# Reading a nanobody's interface with an ABM domain protein

The target is an ABM domain-containing protein from Campylobacterota, possibly a single domain of it. A 113-residue nanobody is modelled against a largely helical site that mixes polar and nonpolar side chains.

Target sequence: MVYCIAEFKAKKGKEDELFNILKALETSTHEENGCIQYKVMRKIESPFAEGEHYGIVFNEIWESKEIFETHCQMPYIVQFFQQQCLDKSGLVEKWNVNLFE

Starting nanobody: QVQLVESGGGLVQPGRSLRLSCAASGYTFGIFLMAWYRQAPGKQRELVASIFYFGFTKYADSVKGRFTISRDNGKNTVYLQMNSLKPEDTAVYYCNVNYSGYWGQGTQVTVSS

The predicted pose of the binder on its target:
């Protein structure tokens, strides 16, 4: 099993819109073979939080690294990254994707 | 308008190498996913290899260890180094970006004695 934390920071004033776009990815992703968990979440206040955070996180669990890599190549995932992360008109300011075991 | 121009194919003997290139034009920004496909006569087009903007790659099982995909993000160009070629690799090779509906003419690779 591999665990993924994918962090997204929205451009100013765009967090709600970005969250809804990310939320819409859950349905198709849940149908993928080997997807155990795929849930978008927003940061809330925490008495122990320090430092910079991006505000939106996908908490993901996949059966294997190979299955996670297959997910990254799904058309709707590729389209999201192109349109929102790479295109200058996109809603994402920063992103970071980390895997854990 | 998006255009894809494949090159580098040819006729070679088994065990030899070829290097394919594909230039993607019509983009004013980076391309997230670039890929090589191939289509042998009478078969469906199949994915050979893909590469993300950040360099992560995936290969079809039939080409692992023999083919290497790479890219030049500054030129929006993808390459396929094909080593230890087999007759089974004979096909027209196409590049694609972001699972688009745009295809070039492809480049023929023929591996024969």
């Amino acid at each position: 099993m591999v665990y993924c934390i994918a962090e997204f920071k929205a451009k100013k004033g765009k967090e709600d819109e970005l969250f809804n776009i990310l939320k819409a990815l859950e349905t198709s992703t849940h149908e993928e073979n080997g997807c155990i968990q795929y849930k978008v979440m927003r940061k809330i206040e925490s008495p122990f939080a320090e430092g910079e955070h991006y505000g939106i996180v996908f908490n993901e669990i996949w059966e294997s690294k190979e299955i996670f890599e297959t997910h990254c190549q799904m058309p709707y995932i590729v389209q999201f990254f192109q349109q929102q992360c790479l295109d200058k008109s996109g809603l994402v300011e920063k992103w970071n994707v980390n895997l854990f075991e | 308008q998006v255009q894809l121009v494949e090159s580098g194919g040819g006729l070679v003997q088994p065990g030899r190498s070829l290097r394919l290139s594909c230039a993607a034009s019509g983009y004013t920004f980076g391309i997230f996913l670039m890929a090589w496909y191939r289509q042998a006569p009478g078969k469906q087009r199949e994915l050979v290899a893909s590469i993300f903007y950040f360099g992560f790659t995936k290969y079809a099982d039939s080409v692992k260890g023999r083919f290497t995909i790479s890219r030049d993000n500054g030129k929006n160009t993808v390459y396929l180094q094909m080593n230890s070629l087999k007759p089974e690799d004979t096909a027209v090779y196409y590049c694609n970006v972001n699972y688009s509906g745009y295809w070039g003419q492809g480049t023929q690779v023929t591996v024969s004695s």

Every structure and effect described here comes from computer prediction, not measurement. Numbering is sequential along each chain and follows no antibody scheme. All mutations are in the binder, and each variant is built from and compared with the template, the best design so far.

## CDR2 and its neighbours around target Gln73

Phe52Lys replaces a CDR2 ring that rests against target Cys72 and Gln73. For this variant, the predicted strength of binding shrinks sharply. No reliable bound arrangement emerges, possibly because a charge this close to the helix must shed water without finding a partner.

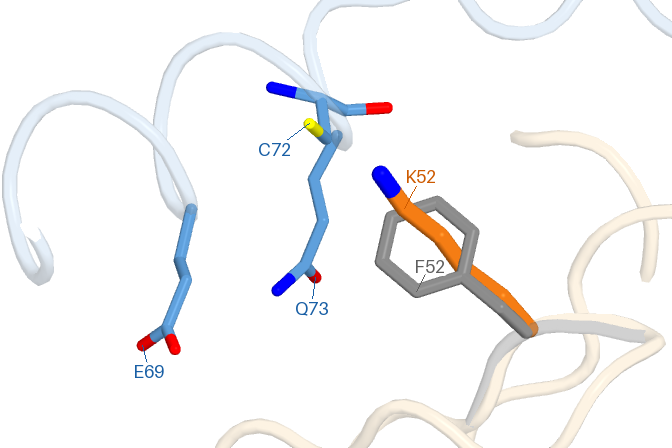
Phe52Lys laid onto the template's pose near target Glu69, Cys72 and Gln73, with the old side chain gray, the new one orange and target residues blue. Each close-up shows one of several predicted models, with close polar atoms joined by dashes; the text goes by what most predictions agree on, which may be fewer bonds.

In Leu33Asn + Ser50Thr + Tyr53Phe, the original CDR1 leucine touches target Val78, while the CDR2 serine hydrogen-bonds to target Gln73 and the tyrosine meets target Leu86. If these mutations were made, binding would probably be compromised. The complex becomes uncertain. A polar amide beside valine is one plausible cost, but the three effects cannot be separated.

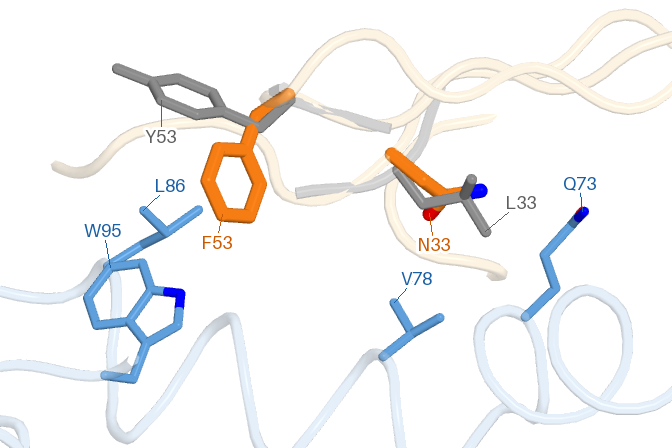
Tyr53Phe and Leu33Asn overlaid on the template's pose, with target Gln73, Val78, Leu86 and Trp95.

Lys58Tyr changes a CDR2 lysine that hydrogen-bonds to target Thr70 and lies against Gln73. By the model's reckoning, this variant is a stronger binder, and it becomes the template. The tyrosine keeps the Gln73 contact without the hydrogen bond, which suggests that a flat, uncharged ring sits there more comfortably than a flexible, charged chain.

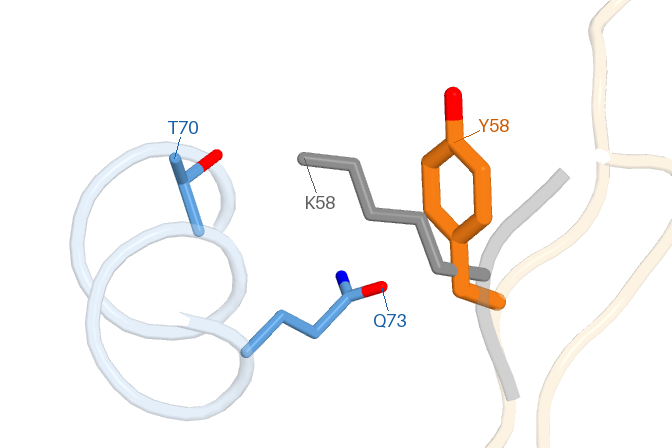
Lys58Tyr beside target Thr70 and Gln73.

## The aromatic residues around target Val78 and Leu86

Phe32Leu + Ser50Leu + Tyr99Ile spans all three binding loops. Binder Phe32, in CDR1, covers target Val78, Phe81, Gln82 and Leu86, and its backbone hydrogen-bonds to Gln82. Binder Ser50 now only grazes target Gln73. In CDR3, Tyr99 contacts target Gln73, Pro75 and Val78 and bonds to the Gln73 backbone.

My read of the prediction is a probable loss in affinity. Binder Leu50 gains packing against target Gln73, but Leu32 loses packing against target Gln82, and Ile99 gives up both target Val78 and the hydrogen bond. The smaller replacements likely cover less than the rings do.

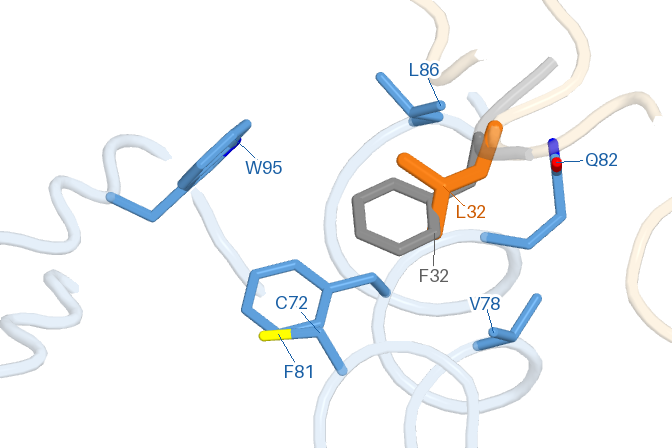
Phe32Leu among target Val78, Phe81, Gln82 and Leu86.

Phe29Leu + Phe32Tyr + Tyr58Phe alters CDR1's Phe29, which in this template leans on target Lys88, along with the ring over target Val78 and Phe81 and the tyrosine beside target Gln73. When you put these into the binder, predicted affinity falls steeply. The nanobody has no dependable placement. Burying a hydroxyl at position 32 could be costly, though that mutation is not isolated.

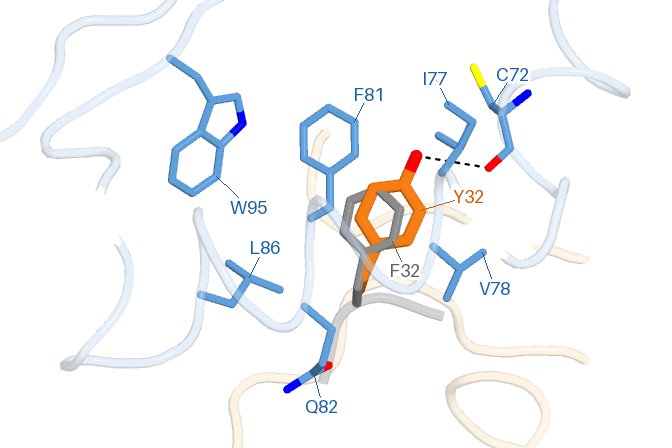
Phe32Tyr with target Ile77, Val78, Phe81, Gln82 and Leu86.

Phe52Tyr + Phe54Tyr + Tyr99Leu adds hydroxyls to two CDR2 rings, the first against target Cys72 and Gln73, the second against target Trp95. It also replaces the tyrosine bonded to the target's Gln73 backbone. Here's what the combination does in the model: it lowers affinity greatly. With no trustworthy complex to inspect, crowding by the hydroxyls and leucine's inability to make that bond both remain possible causes.

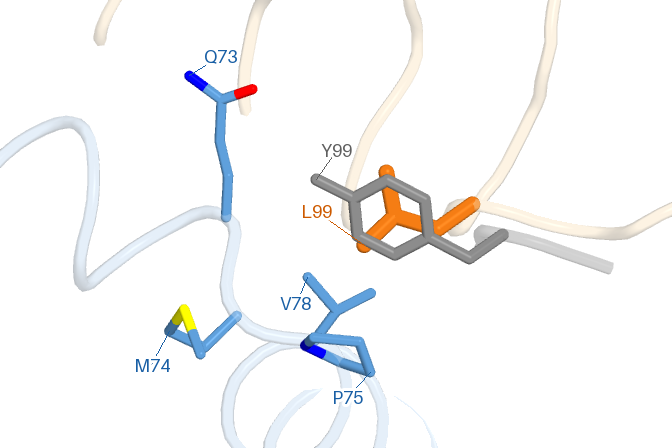
Tyr99Leu near target Gln73, Met74, Pro75 and Val78.

Tyr99Asn changes only the CDR3 ring that lies across target Gln73, Pro75 and Val78. For this variant, the computed strength of binding shrinks. Asparagine still bonds to the Gln73 backbone, but the ring's packing is gone, the nanobody shifts, and binder Asn98 stops packing against target Gln82. The hydrogen bond alone appears unable to do the tyrosine's job.

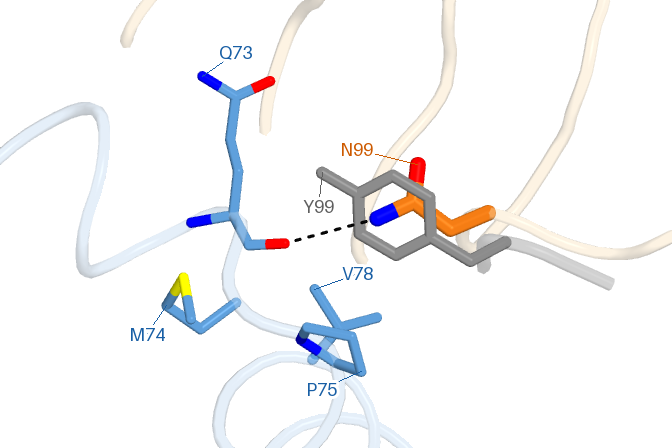
Tyr99Asn with target Gln73, Met74, Pro75 and Val78.

Phe29Lys replaces the CDR1 ring beside target Lys88. If it were made, binding would be expected to suffer badly. The model cannot settle on a bound position. Repulsion between the two lysines is a reasonable guess, although the target's acidic Asp87 is also nearby.

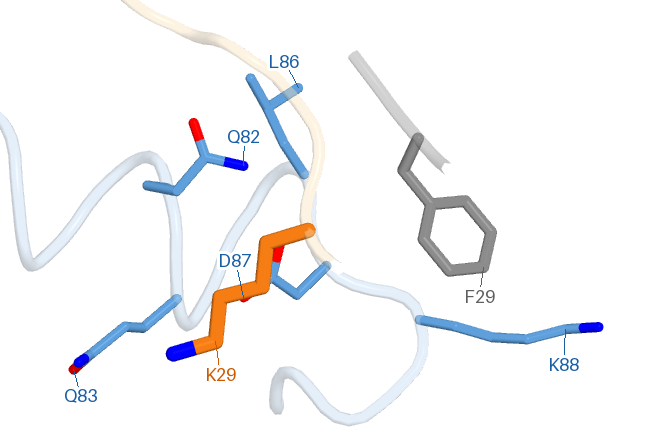
Phe29Lys laid onto the template's pose near target Gln82, Asp87 and Lys88.

Phe29Arg + Phe32Leu + Tyr99Ser exchanges three rings, which meet the target at Lys88, around Phe81 and around Pro75, respectively. By the model's reckoning, this is a much weaker binder than the template. Its contacts cannot be read reliably, but added positive charge and reduced nonpolar surface may both contribute.

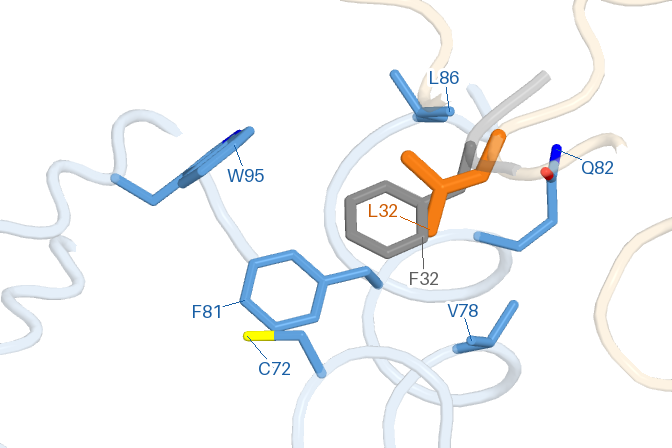
Phe32Leu facing target Val78, Phe81, Gln82 and Leu86.

Tyr53Met swaps the CDR2 ring on target Leu86 for a flexible, sulfur-containing chain. My read of the model here is that affinity probably drops. Methionine still touches Leu86, so the contacts do not explain the difference.

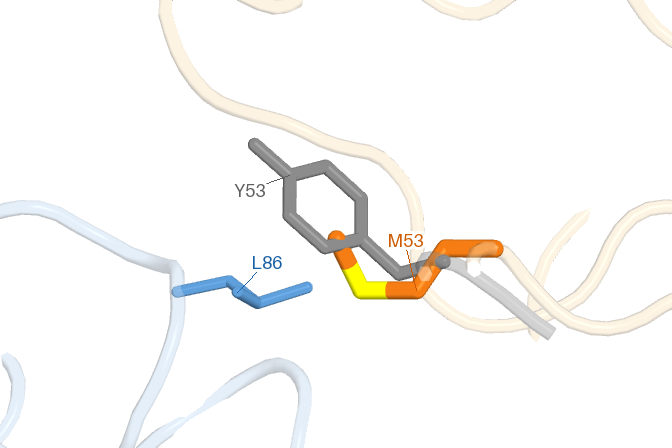
Tyr53Met beside target Leu86.

## The binder's face on the target helices

Phe52Ser puts a small polar residue in place of the ring against target Cys72 and Gln73. When you make this mutation, modelled affinity falls a long way. No convincing complex forms. Serine may be too short to replace the ring's packing with a useful interaction of its own.

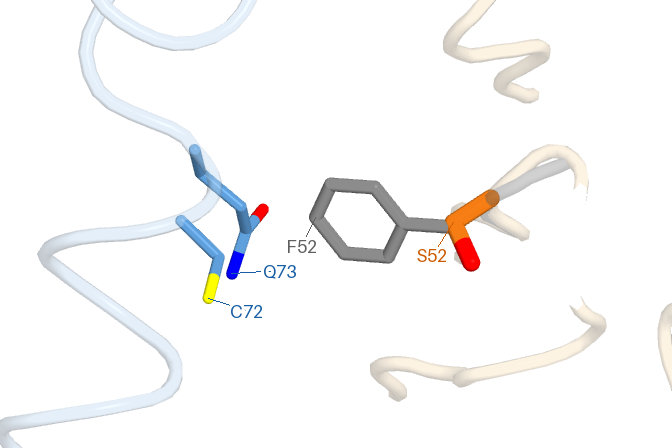
Phe52Ser overlaid on the template's pose, with target Cys72 and Gln73.

Phe32Leu, now on its own, replaces the ring over target Val78, Phe81, Gln82 and Leu86. Here's what it does: it lowers predicted affinity. Leucine retains the nonpolar partners and the backbone hydrogen bond but no longer packs against Gln82, and binder Tyr53 loses target Leu86. The broader ring seems to fill this space better and may support its neighbour.

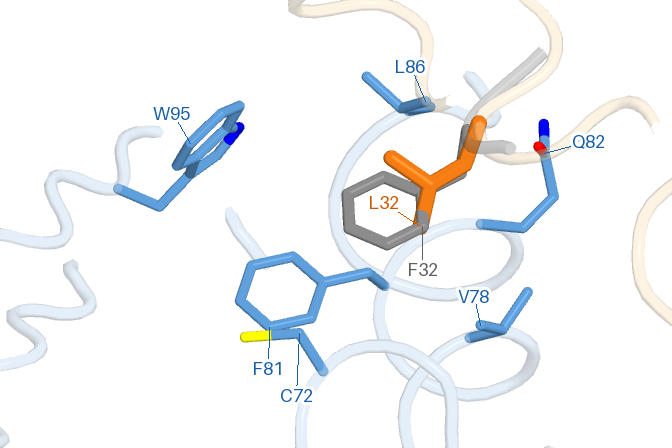
Phe32Leu with target Val78, Phe81, Gln82, Leu86 and Trp95.

Phe52Asn substitutes an amide for the CDR2 ring on target Cys72 and Gln73. For this variant, the predicted strength of binding grows substantially, and it becomes the template, with Tyr58 retained. Asparagine hydrogen-bonds to the Cys72 backbone while staying against Gln73. Contacts also appear elsewhere: binder Leu33 meets target Gln73, binder Phe54 meets target Phe81, and binder Phe56 meets target Phe68.

The likely explanation is that a compact side chain anchors to the backbone and lets nearby residues settle against the target. Polarity alone cannot account for this, given lysine and serine. The amide's reach and geometry seem to matter.

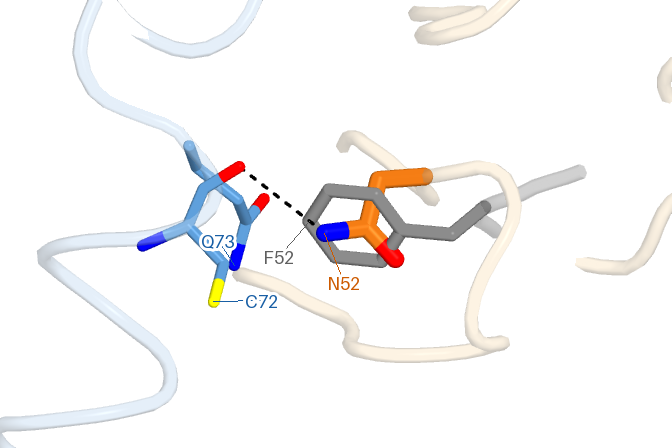
Phe52Asn beside target Cys72 and Gln73.

Phe56Leu trims the CDR2 ring now lying across target Phe68, Glu69 and Cys72. If it were made, the model expects that binding would be severely compromised. Leucine keeps Phe68 and Cys72 but loses Glu69. Although binder Phe29 gains contact with target Gln82, the backbones of binder Gly30 and Phe32 lose their hydrogen bonds to it, and binder Asn52 loses its bond to target Cys72. Such distant changes suggest that this ring helps seat both loops.

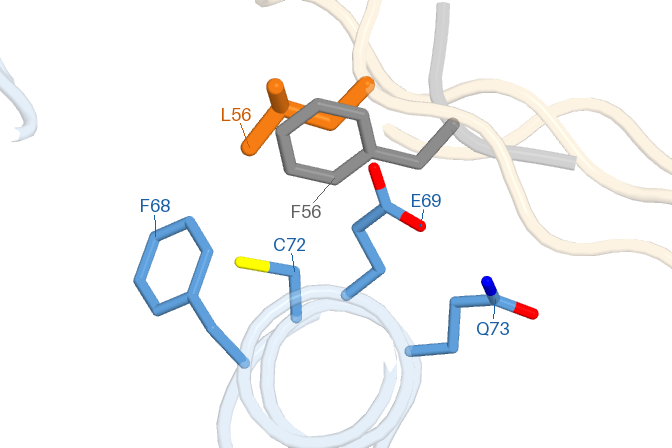
Phe56Leu with target Phe68, Glu69, Cys72 and Gln73.

## Along CDR1 and CDR2

Phe29Ser removes a CDR1 ring that, in the current template, rests on target Leu86 and Asp87. By the model's reckoning, this variant binds about as well as the template, which stays unchanged. Serine hydrogen-bonds to Asp87, apparently compensating for the lost packing. A ring therefore seems optional here.

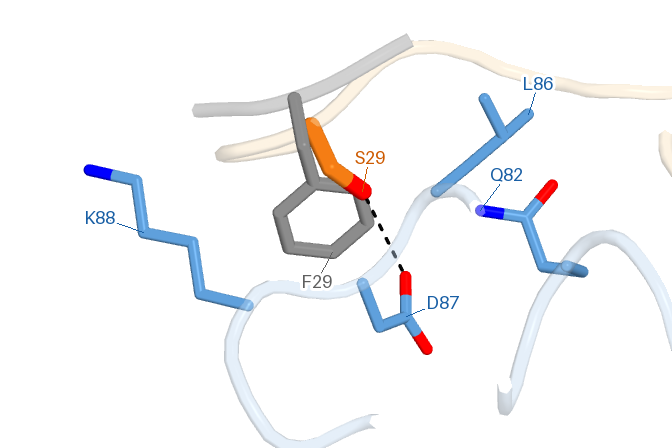
Phe29Ser near target Gln82, Leu86, Asp87 and Lys88.

Leu33Phe enlarges the CDR1 side chain touching target Gln73 and Val78. My read is that there is probably no real difference in predicted affinity, so the template keeps leucine. The ring reaches the same partners, and its extra bulk seems to add little.

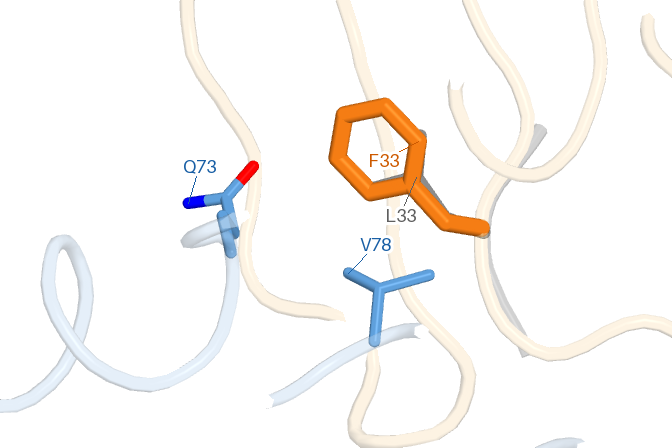
Leu33Phe beside target Gln73 and Val78.

Thr57Ser removes a methyl group from a CDR2 residue that only brushes target Gln73. When you put it into the binder, computed affinity falls. Serine is just as peripheral, but binder Asn52 loses its packing against Gln73. Threonine's branched side chain may help hold the loop's shape.

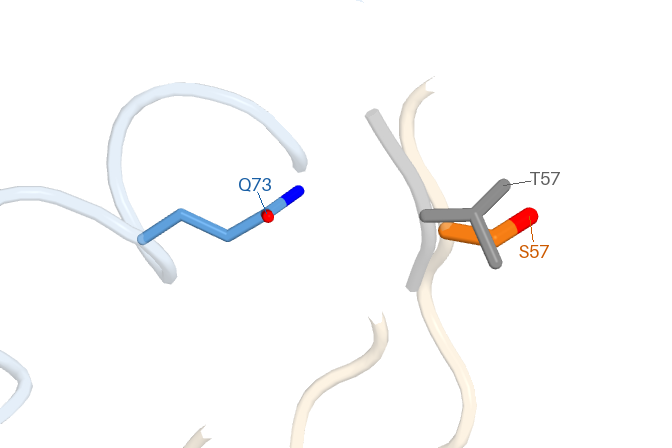
Thr57Ser near target Gln73.

Phe29Ser + Gly30Leu + Ile31Leu rewrites a stretch of CDR1. The phenylalanine contacts target Leu86 and Asp87, the glycine backbone bonds to target Gln82, and the isoleucine skims Gln82 and Leu86. Here's what the combination does: it raises predicted affinity, and all three mutations enter the template.

Binder Ser29 now hydrogen-bonds to both target Gln82 and Asp87, while binder Leu30 preserves the backbone bond and Leu31 remains marginal. Since Phe29Ser alone is neutral, its neighbours presumably contribute. Replacing the flexible glycine might steady the loop, but neither leucine is tested separately.

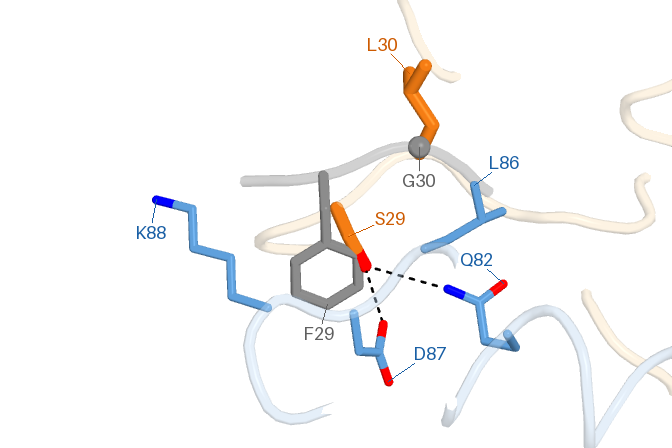
Phe29Ser and Gly30Leu with target Gln82, Leu86, Asp87 and Lys88.

Phe54Arg changes the CDR2 ring that sits against target Cys72, Phe81 and Trp95. For this variant, the modelled strength of binding shrinks drastically. No credible bound position remains, probably because this nonpolar patch offers little to compensate a buried charge.

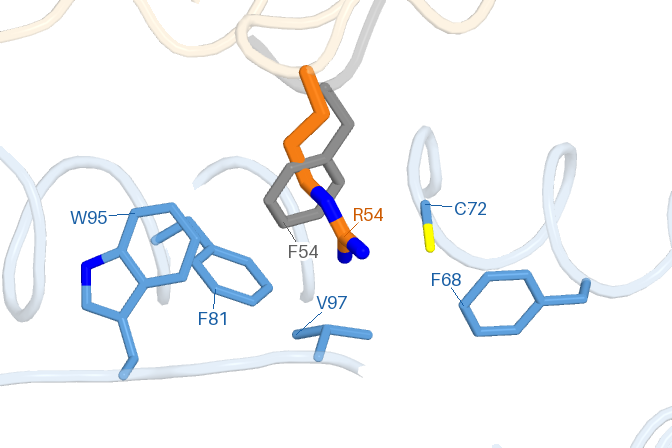
Phe54Arg laid onto the template's pose among target Phe68, Cys72, Phe81, Trp95 and Val97.

## The whole interface

The best design carries Phe29Ser + Gly30Leu + Ile31Leu + Phe52Asn + Lys58Tyr. It is predicted to bind far better than the starting nanobody, and its interface is modelled with confidence.

Final sequence: QVQLVESGGGLVQPGRSLRLSCAASGYTSLLFLMAWYRQAPGKQRELVASINYFGFTYYADSVKGRFTISRDNGKNTVYLQMNSLKPEDTAVYYCNVNYSGYWGQGTQVTVSS

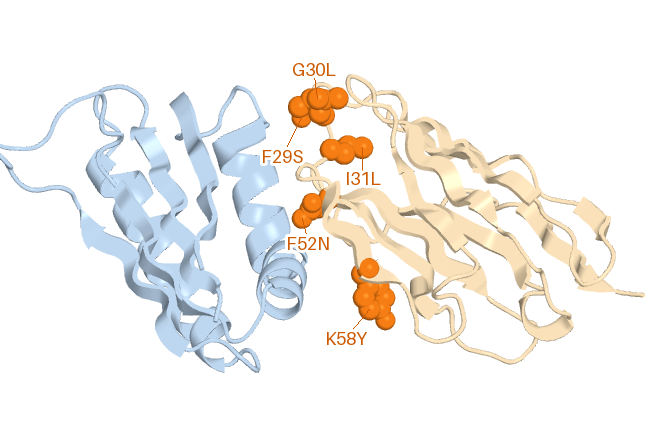
The final complex, with the target pale blue, the binder pale orange and side chains that differ from the start as orange spheres.

The predictions favor a binder that covers this site with aromatic rings: Phe32 over target Val78, Phe81 and Leu86; Tyr53 on target Leu86 and Trp95; Phe54 against target Cys72, Phe81 and Trp95; Phe56 across target Phe68, Glu69 and Cys72; and Tyr99 along target Gln73, Pro75 and Val78.

Among the rings, they favor neutral polar groups with suitable reach, above all binder Asn52 bonded to the target's Cys72 backbone. The best design also bonds to target Gln82 through binder Ser29, Asn98 and the CDR1 backbone, and to target Gln73 through binder Ser50 and Tyr99. Binder position 33 accepts leucine or phenylalanine, position 57 prefers threonine to serine, and Ser29, Leu30 and Leu31 are favored as a set. Tyrosine fares better than lysine at 58, although it is not among the final design's main contacts.

The predictions argue against positive charge at binder positions 29, 52 and 54, against serine at 52, and against trading the rings at 32, 53, 56 or 99 for smaller side chains, even ones that keep most of the same contacts.